Fitting an antibody to an acidic loop surface on BRI1-like protein 2

A surface made largely of polar loops poses a chemical problem: its carboxylates and exposed backbone are already well solvated, so a binder must replace the hydrogen bonds of the water it displaces. Such a site, on the serine/threonine-protein kinase BRI1-like protein 2 from Triticinae, was the target for an antibody Fv. Every structure and binding outcome described here was computed, not measured by experiment.

Target sequence: MAGIDLSGNSLSQEIPGGLTTLLGLRYLNLSGNHLSGCIPEDIGNLVLLESLDLSQNQLSGEIPPSFAALKAMSALNLSTNDLSGRIPTGSQLQTLVDPSIYSNNPGLCGFPLKDCVNSSDTDAK

Starting Fv: VH: DVQLQESGPGLVKPSQSLSLTCSVTGYSITYGNEWNWIRQFPGNKLEWMGYITGKENINYNPSLKNRVSITRDTSKNQFFLKLNSVTAEDTARYYCTRRRQSYFYWGQGTLVTVSA VL: DIVMTQSQKFMSTSVGDRVSITCKASQNIWKRLAWYQQKPGQSPKLLIYSATKRHTGVPDRFTGSGSGTDFTLTINNMKSEDLADYFCQQSENRPLTFGAGTKLELK

Structure prediction before any mutation:
Amino acid sequence: MAGIDLSGNSLSQEIPGGLTTLLGLRYLNLSGNHLSGCIPEDIGNLVLLESLDLSQNQLSGEIPPSFAALKAMSALNLSTNDLSGRIPTGSQLQTLVDPSIYSNNPGLCGFPLKDCVNSSDTDAK
Amino acid sequence: DVQLQESGPGLVKPSQSLSLTCSVTGYSITYGNEWNWIRQFPGNKLEWMGYITGKENINYNPSLKNRVSITRDTSKNQFFLKLNSVTAEDTARYYCTRRRQSYFYWGQGTLVTVSA
Amino acid sequence: DIVMTQSQKFMSTSVGDRVSITCKASQNIWKRLAWYQQKPGQSPKLLIYSATKRHTGVPDRFTGSGSGTDFTLTINNMKSEDLADYFCQQSENRPLTFGAGTKLELK
Repeated sequence: MAGIDLSGNSLSQEIPGGLTTLLGLRYLNLSGNHLSGCIPEDIGNLVLLESLDLSQNQLSGEIPPSFAALKAMSALNLSTNDLSGRIPTGSQLQTLVDPSIYSNNPGLCGFPLKDCVNSSDTDAK
Repeated sequence: DVQLQESGPGLVKPSQSLSLTCSVTGYSITYGNEWNWIRQFPGNKLEWMGYITGKENINYNPSLKNRVSITRDTSKNQFFLKLNSVTAEDTARYYCTRRRQSYFYWGQGTLVTVSA
Repeated sequence: DIVMTQSQKFMSTSVGDRVSITCKASQNIWKRLAWYQQKPGQSPKLLIYSATKRHTGVPDRFTGSGSGTDFTLTINNMKSEDLADYFCQQSENRPLTFGAGTKLELK
């Protein structure tokens, strides 16, 4: 399966665990829904993923460290969610330098946003 | 480190409301974690009650219907549980928790007994 | 609601043993399962997340396995400090739900 676009719908609940088993997935757009909960920790299994748009949802928690495994990623949008903590680092991920990818997530810190300060004030742990 | 501490009355009469406070230190509740209430009944059964997020998105356990509300006071960095129309079956240890990923970090818990 | 079943309410064990605690989900939860340890008078502490991954600071004698509906927490070389209640928790769907717990006791 090469791509899924379910943007602009009324999807709710958490992102389904089965989504990260679709190992052939290159494009995923779930933007503009009512999705909540955390981004799946095993999202790094989607090693072919080139474009990921989860913007404009109610996703919370931290961006999984497994994002560093997404070596094919060329377009990312996580803006306008409720995410927090340090943005993961990785050779491909750090090529995505536009801070608007992460905008309107008050708790996020780290490149390309401002540096994480101390762990007591932000989830920069 | 982030710490969560529950407080409130330990004894509540049937048909009244249970009100608890979670005081959070070391992290702003306005950031995008889920700030939850979970209770543990006698016999150890755990029940997720609901959460409020940094942007005030709220979700409740449907089993609690309209009895539960979760609110916050960002100036005190506190969030609250209100459970209406309590019965003896609501006797439990109540925890406030922080969900950073798919799992919970727990406060210390406070026992609430519902009896006449 | 996803029902999480821990069929073993109590398990008798000895120091040094290999102990396996099971948890069954009423529907496919993939690997969205966490294990917690709770000692008397304490709050639960995270041991395993994503079914198999140890939380920071958890000794490697604790291992998690399984996916789908059947999950196992294994304690190798059981120590007296491991006597506790153990709970599984699914994070596939709201409401988030827990197993009823398994209490490890000394023989």

Numbering is sequential along each chain. The prefixes H: and L: mark the antibody's heavy and light chains, and unprefixed residues belong to the target. Each round modified the incumbent, the best design so far, and was judged against it.

1. The substitutions H:G32L and L:S91N were predicted to weaken binding greatly, and the starting design remained the incumbent. H:Gly32, in CDR-H1, had formed a main-chain hydrogen bond with Gly61, while L:Ser91 had only grazed Glu14. The variant could not be placed reliably on the target. A leucine may not fit where backbones approach so closely, although the light-chain change could also have contributed.

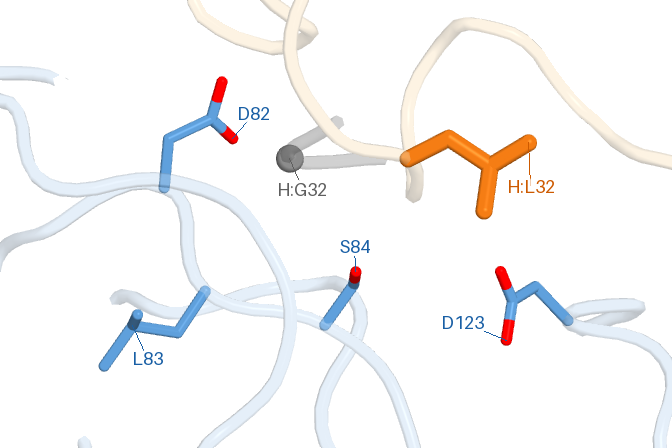
H:G32L beside Asp82, Leu83, Ser84 and Asp123, with the old side chain gray, the new one orange and target residues blue. Here and below, any dashes link polar atoms that lie close in one sampled model; the discussion ignores those that don't recur across predictions.

2. For H:G32I with L:E92S, the prediction was much weaker binding, and both were discarded. Isoleucine lost the Gly61 bond and merely brushed Ser84, while neighboring H:Tyr27 and H:Asn33 lost their hydrogen bonds to Ser84, suggesting that the branched side chain displaced the loop. In CDR-L3, serine gave up the bond from L:Glu92 to the Gly17 backbone.

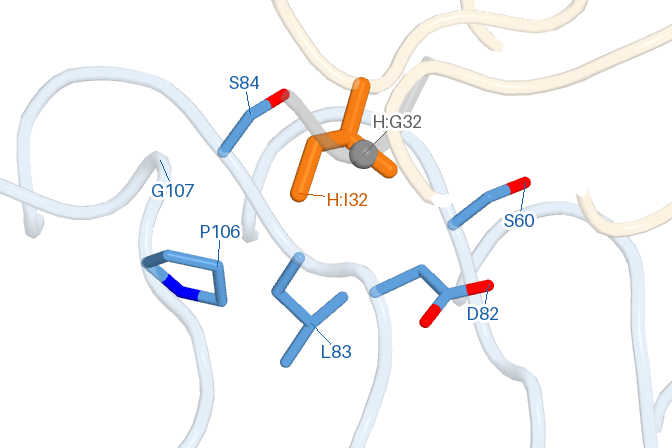
H:G32I with Ser60, Asp82, Leu83, Ser84, Pro106 and Gly107.

3. Together, H:Y27L and L:N93Q were predicted to strengthen binding, giving a new incumbent. H:Leu27 traded the tyrosine's hydrogen bond to Ser84 for a light touch on Asp121, and L:Gln93 skimmed Gln13 as asparagine had. These contacts did not explain the gain, though the backbone of H:Gly32 now bonded to Ser84, hinting that CDR-H1 had resettled.

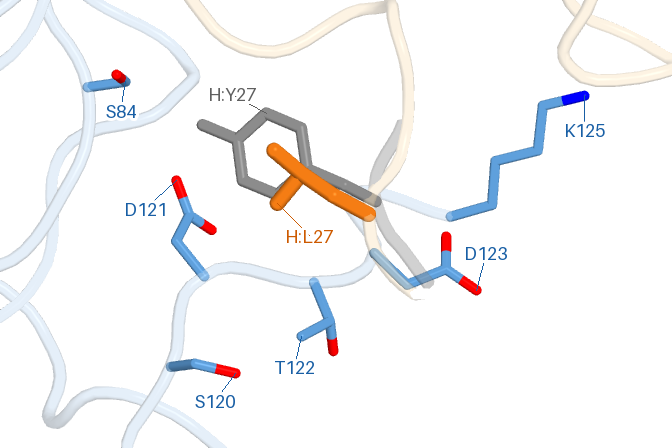
H:Y27L with Ser84, Ser120, Asp121, Thr122, Asp123 and Lys125.

4. H:G26A and H:K55R left predicted binding about the same and were not kept. In CDR-H2, arginine preserved the lysine's bonds to the Asn81 and Asn104 backbones and to Asp82, but lost the one to the Asn104 side chain. Either cation appeared able to serve these carbonyls. H:Ala26 added only marginal contact with Asp121.

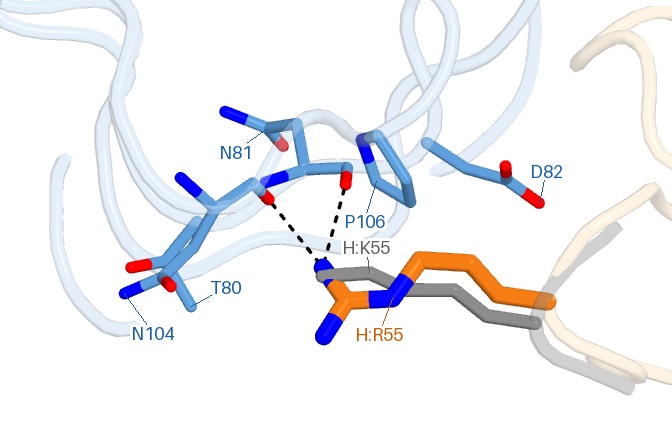
H:K55R with Thr80, Asn81, Asp82, Asn104 and Pro106.

5. Introducing H:Y31R and H:G32R was predicted to weaken binding, so the incumbent stood. The arginines formed salt bridges with Asp121 and Glu62, respectively. However, the packing of H:Tyr31 disappeared, as did the main-chain bonds from H:Gly32 to Gly61 and H:Arg100 to Glu62. Complementary charge apparently could not repay the loss of close fit.

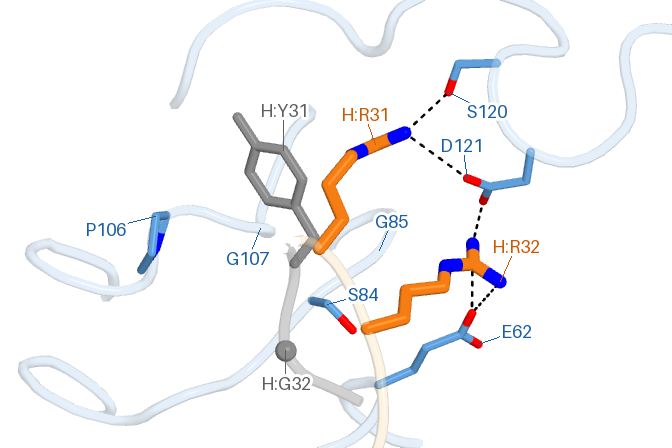
H:Y31R and H:G32R with Glu62, Ser84, Pro106 and Asp121.

6. The combination of H:S28P, H:E34F, L:R94K and L:L96K made little difference to predicted binding and was set aside. H:Phe34 removed a carboxylate near Glu14 and lay against Gly37, Cys38 and Ser60, but sacrificed a hydrogen bond to Ser60. L:Lys96 gained a salt bridge with Glu14 while H:Arg99 lost its own. L:Lys94 still bonded to Ser36 but no longer to Gln13, and H:Pro28 stayed clear of the target. Gains and losses may have canceled.

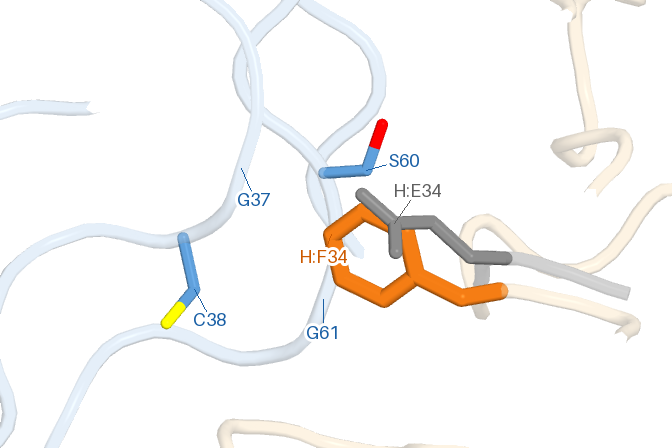
H:E34F with Gly37, Cys38, Ser60 and Gly61.

7. With H:L27I and L:R94W, binding was predicted to weaken, and neither was retained. H:Ile27 grazed Asp123 instead of Asp121. Tryptophan kept the hydrogen bonds of L:Arg94 to Gln13 and Ser36 and rested against Gln13 and Glu14. The contacts offered no clear cause, although removing a positive charge near Glu14 was a plausible cost.

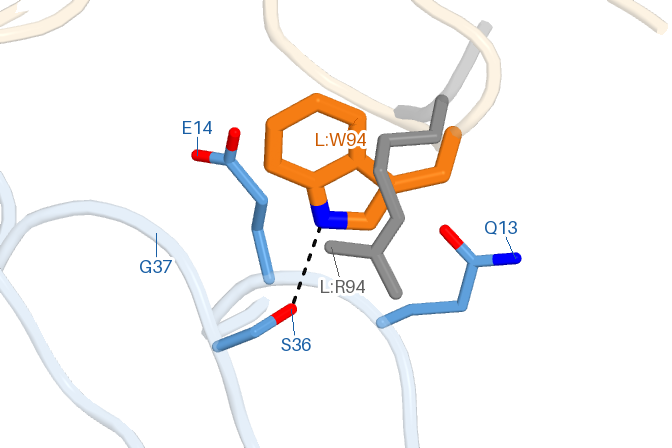
L:R94W with Gln13, Glu14, Ser36 and Gly37.

8. H:S28T, H:Y31N, H:G32S and H:R99K were jointly predicted to weaken binding, leaving the incumbent in place. Serine was small enough to preserve the Gly61 bond, and it bonded to Asp82 in place of Ser84. H:Lys99 maintained the Glu14 salt bridge, and H:Thr28 made no lasting contact. The most visible loss was the packing of H:Tyr31 against Ser84 and Asp121, which the smaller asparagine could not reproduce.

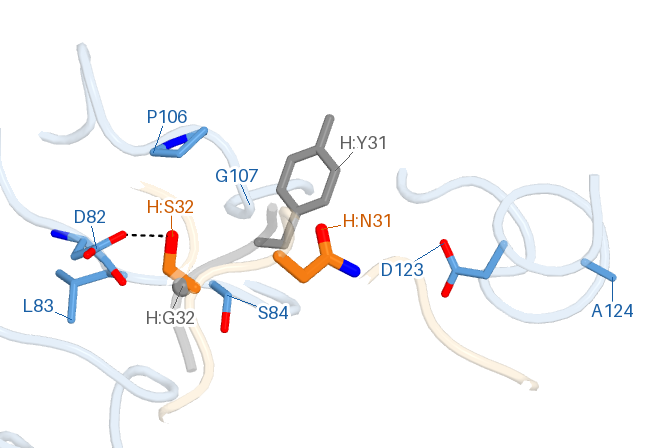
H:Y31N and H:G32S with Asp82, Leu83, Ser84 and Gly107.

9. The set H:E34S, L:W30Q, L:R32F and L:R94L was predicted to weaken binding severely and was dropped. No dependable model of the complex emerged. L:Trp30 had covered Gly17, Gly18 and Thr21, L:Arg32 had bonded to the Ile15 backbone, L:Arg94 to Gln13 and Ser36, and H:Glu34 to Ser60. Replacing so many anchors at once probably left too little to orient the Fv.

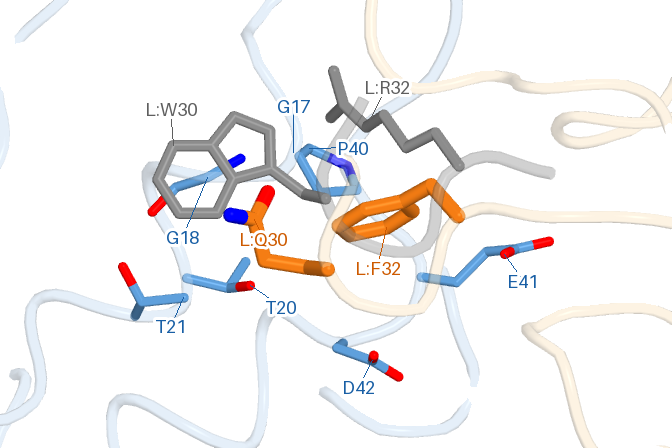
L:R32F and L:W30Q with Gly17, Gly18, Thr20, Thr21 and Asp42.

10. Pairing H:G32E with H:G54A gave weaker predicted binding, and the incumbent was unchanged. Glutamate forfeited the main-chain bonds to Gly61 and Ser84 and placed a negative charge near Glu62. In CDR-H2, alanine lost the backbone bond from H:Gly54 to Asp82. Both repulsion and crowding could have contributed.

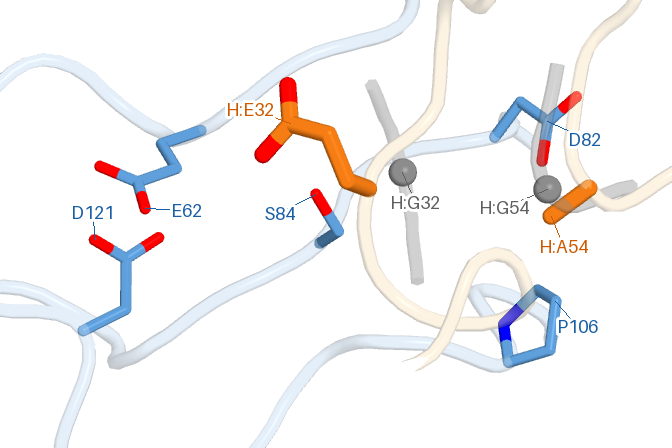
H:G32E and H:G54A with Glu62, Asp82 and Ser84, the old binder overlaid on the new pose.

11. After H:T53D and L:W30L, predicted binding was essentially unchanged, and the pair was not adopted. Aspartate replaced a hydrogen bond to Asp82 with a like-charge encounter, and leucine covered Gly17 and Thr21 but not Gly18. New salt bridges, from L:Arg32 to Asp42 and L:Lys53 to Glu41, may have compensated.

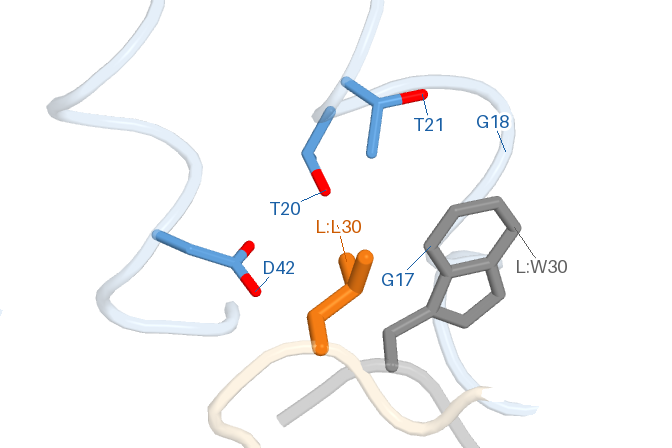
L:W30L with Gly17, Gly18, Thr20, Thr21 and Asp42.

12. H:N33H and L:W30F were predicted to strengthen binding, and this variant became the incumbent. Histidine exchanged the asparagine's bond to Ser84 for one to Glu62 and settled against Gly61 and Glu62. Phenylalanine covered the same helical patch as tryptophan, where glycines leave room for a flat ring. Nearby, L:Arg32 gained a hydrogen bond to Thr20 and a salt bridge with Asp42. Either substitution could have supplied the benefit.

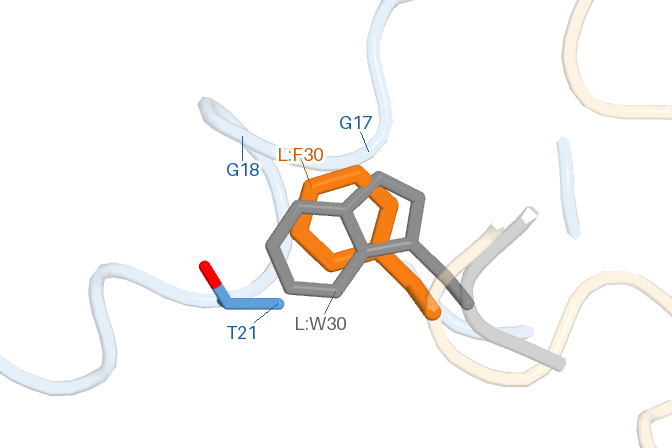
L:W30F with Gly17, Gly18 and Thr21.

13. The substitutions H:T30I and L:R32K were predicted to weaken binding and were rejected. Neither residue at H:30 engaged the target. Lysine kept the bond to the Ile15 backbone but lost Thr20 and Asp42, perhaps because a single amino group spans fewer partners than a guanidinium. L:Arg94 also lost a bond to the Ser12 backbone.

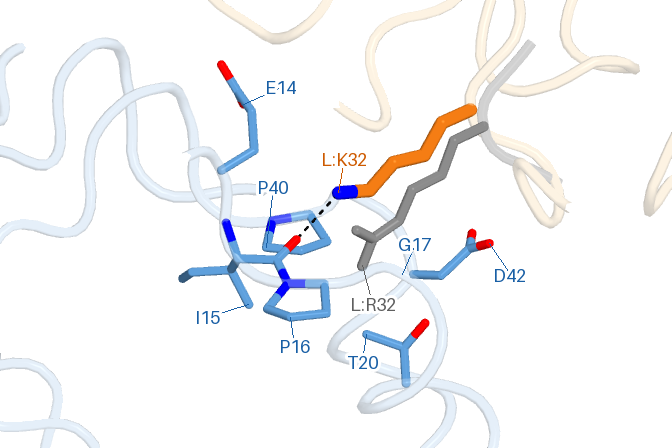
L:R32K with Ile15, Gly17, Thr20, Pro40 and Asp42.

14. Weaker binding was predicted for H:Y31F, H:T53Q, H:G54Q and L:S50P, so none went forward. H:Phe31 still lay against Ser84, and H:Gln54 kept the backbone bond to Asp82. The longer H:Gln53 left Asp82 to bond with Gln58 and Ser60, while L:Pro50 lost a faint contact with Glu41. These modest changes did not identify a cause.

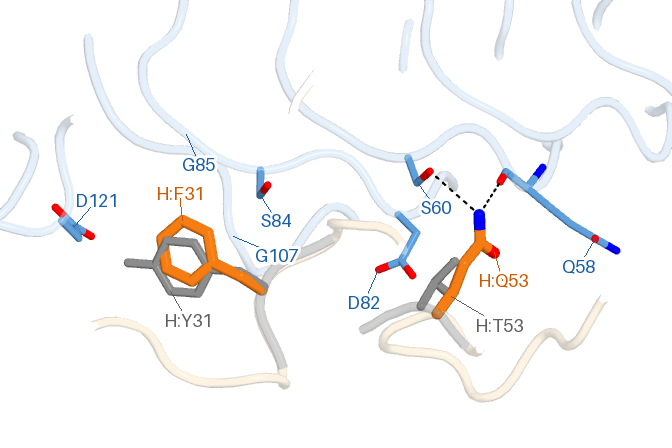
H:Y31F and H:T53Q with Gln58, Ser60, Asp82, Ser84 and Gly85.

15. Combining L:R32S with L:R94W was predicted to weaken binding sharply, and the incumbent stayed. Serine abandoned the arginine's contacts with Ile15, Thr20, Pro40 and Asp42. Tryptophan held Gln13 and Ser36 but lost Ser12. As in round 9, removing both arginines was costly, suggesting that this acidic region favored long cationic donors.

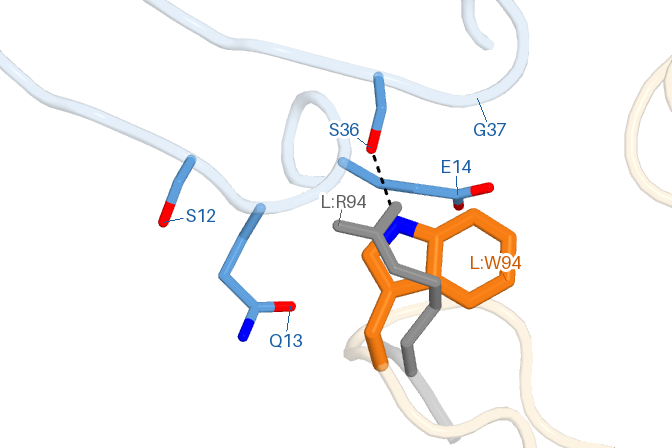
L:R94W with Ser12, Gln13, Glu14, Ser36 and Gly37.

16. H:H33V, L:F30W, L:R32K and L:L96P were predicted to strengthen binding and were all carried forward. Valine gave up the histidine's bond to Glu62, but H:Tyr31 acquired one. H:Leu27 now packed against Asp123, and H:Asp1 formed a salt bridge with Lys125. Tryptophan covered the usual patch, L:Lys32 retained only the Ile15 bond, and L:Pro96 stayed off the target. A closer fit to the target's C-terminal end may have outweighed the losses, though no single substitution could be credited. The contrast with round 13 suggested that the effect of L:R32K depended on the accompanying changes.

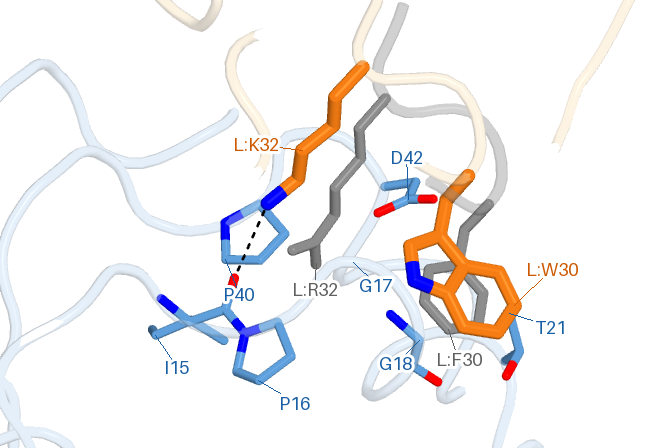
L:R32K and L:F30W with Ile15, Gly17, Gly18, Thr21 and Asp42.

The round 16 design was the best overall, with a confidently modelled interface and far stronger predicted binding than the start. Its net substitutions were H:Y27L, H:N33V, L:R32K, L:N93Q and L:L96P.

Final Fv: VH: DVQLQESGPGLVKPSQSLSLTCSVTGLSITYGVEWNWIRQFPGNKLEWMGYITGKENINYNPSLKNRVSITRDTSKNQFFLKLNSVTAEDTARYYCTRRRQSYFYWGQGTLVTVSA VL: DIVMTQSQKFMSTSVGDRVSITCKASQNIWKKLAWYQQKPGQSPKLLIYSATKRHTGVPDRFTGSGSGTDFTLTINNMKSEDLADYFCQQSEQRPPTFGAGTKLELK

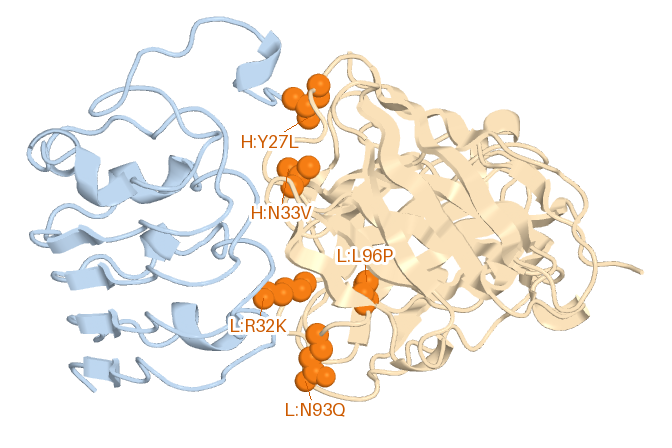
The final complex, with the target pale blue, the binder pale orange and side chains that differ from the start shown as orange spheres.

For this target, the predictions favored close backbone contact surrounded by well-placed cations. The heavy chain was best served by glycine at H:32 against Gly61 and Ser84, tyrosine at H:31 beside Ser84 and Asp123, and lysine or arginine at H:55 for the Asn81 and Asn104 carbonyls. H:Thr53 and H:Gly54 held Asp82, while arginines at H:98, H:99 and H:100 met Glu14, Glu62 and Asp123. In the light chain, the favored designs had an aromatic ring at L:30 over Gly17, Gly18 and Thr21, although leucine was tolerated, and long basic side chains at L:32 and L:94 for Ile15 and Ser36.

Since substitutions were never tried singly, the cautions are inferences. The predictions argued against adding a side chain at H:32, replacing H:Tyr31, removing the positive charges at L:32 and L:94, or pursuing new salt bridges at the expense of main-chain hydrogen bonds.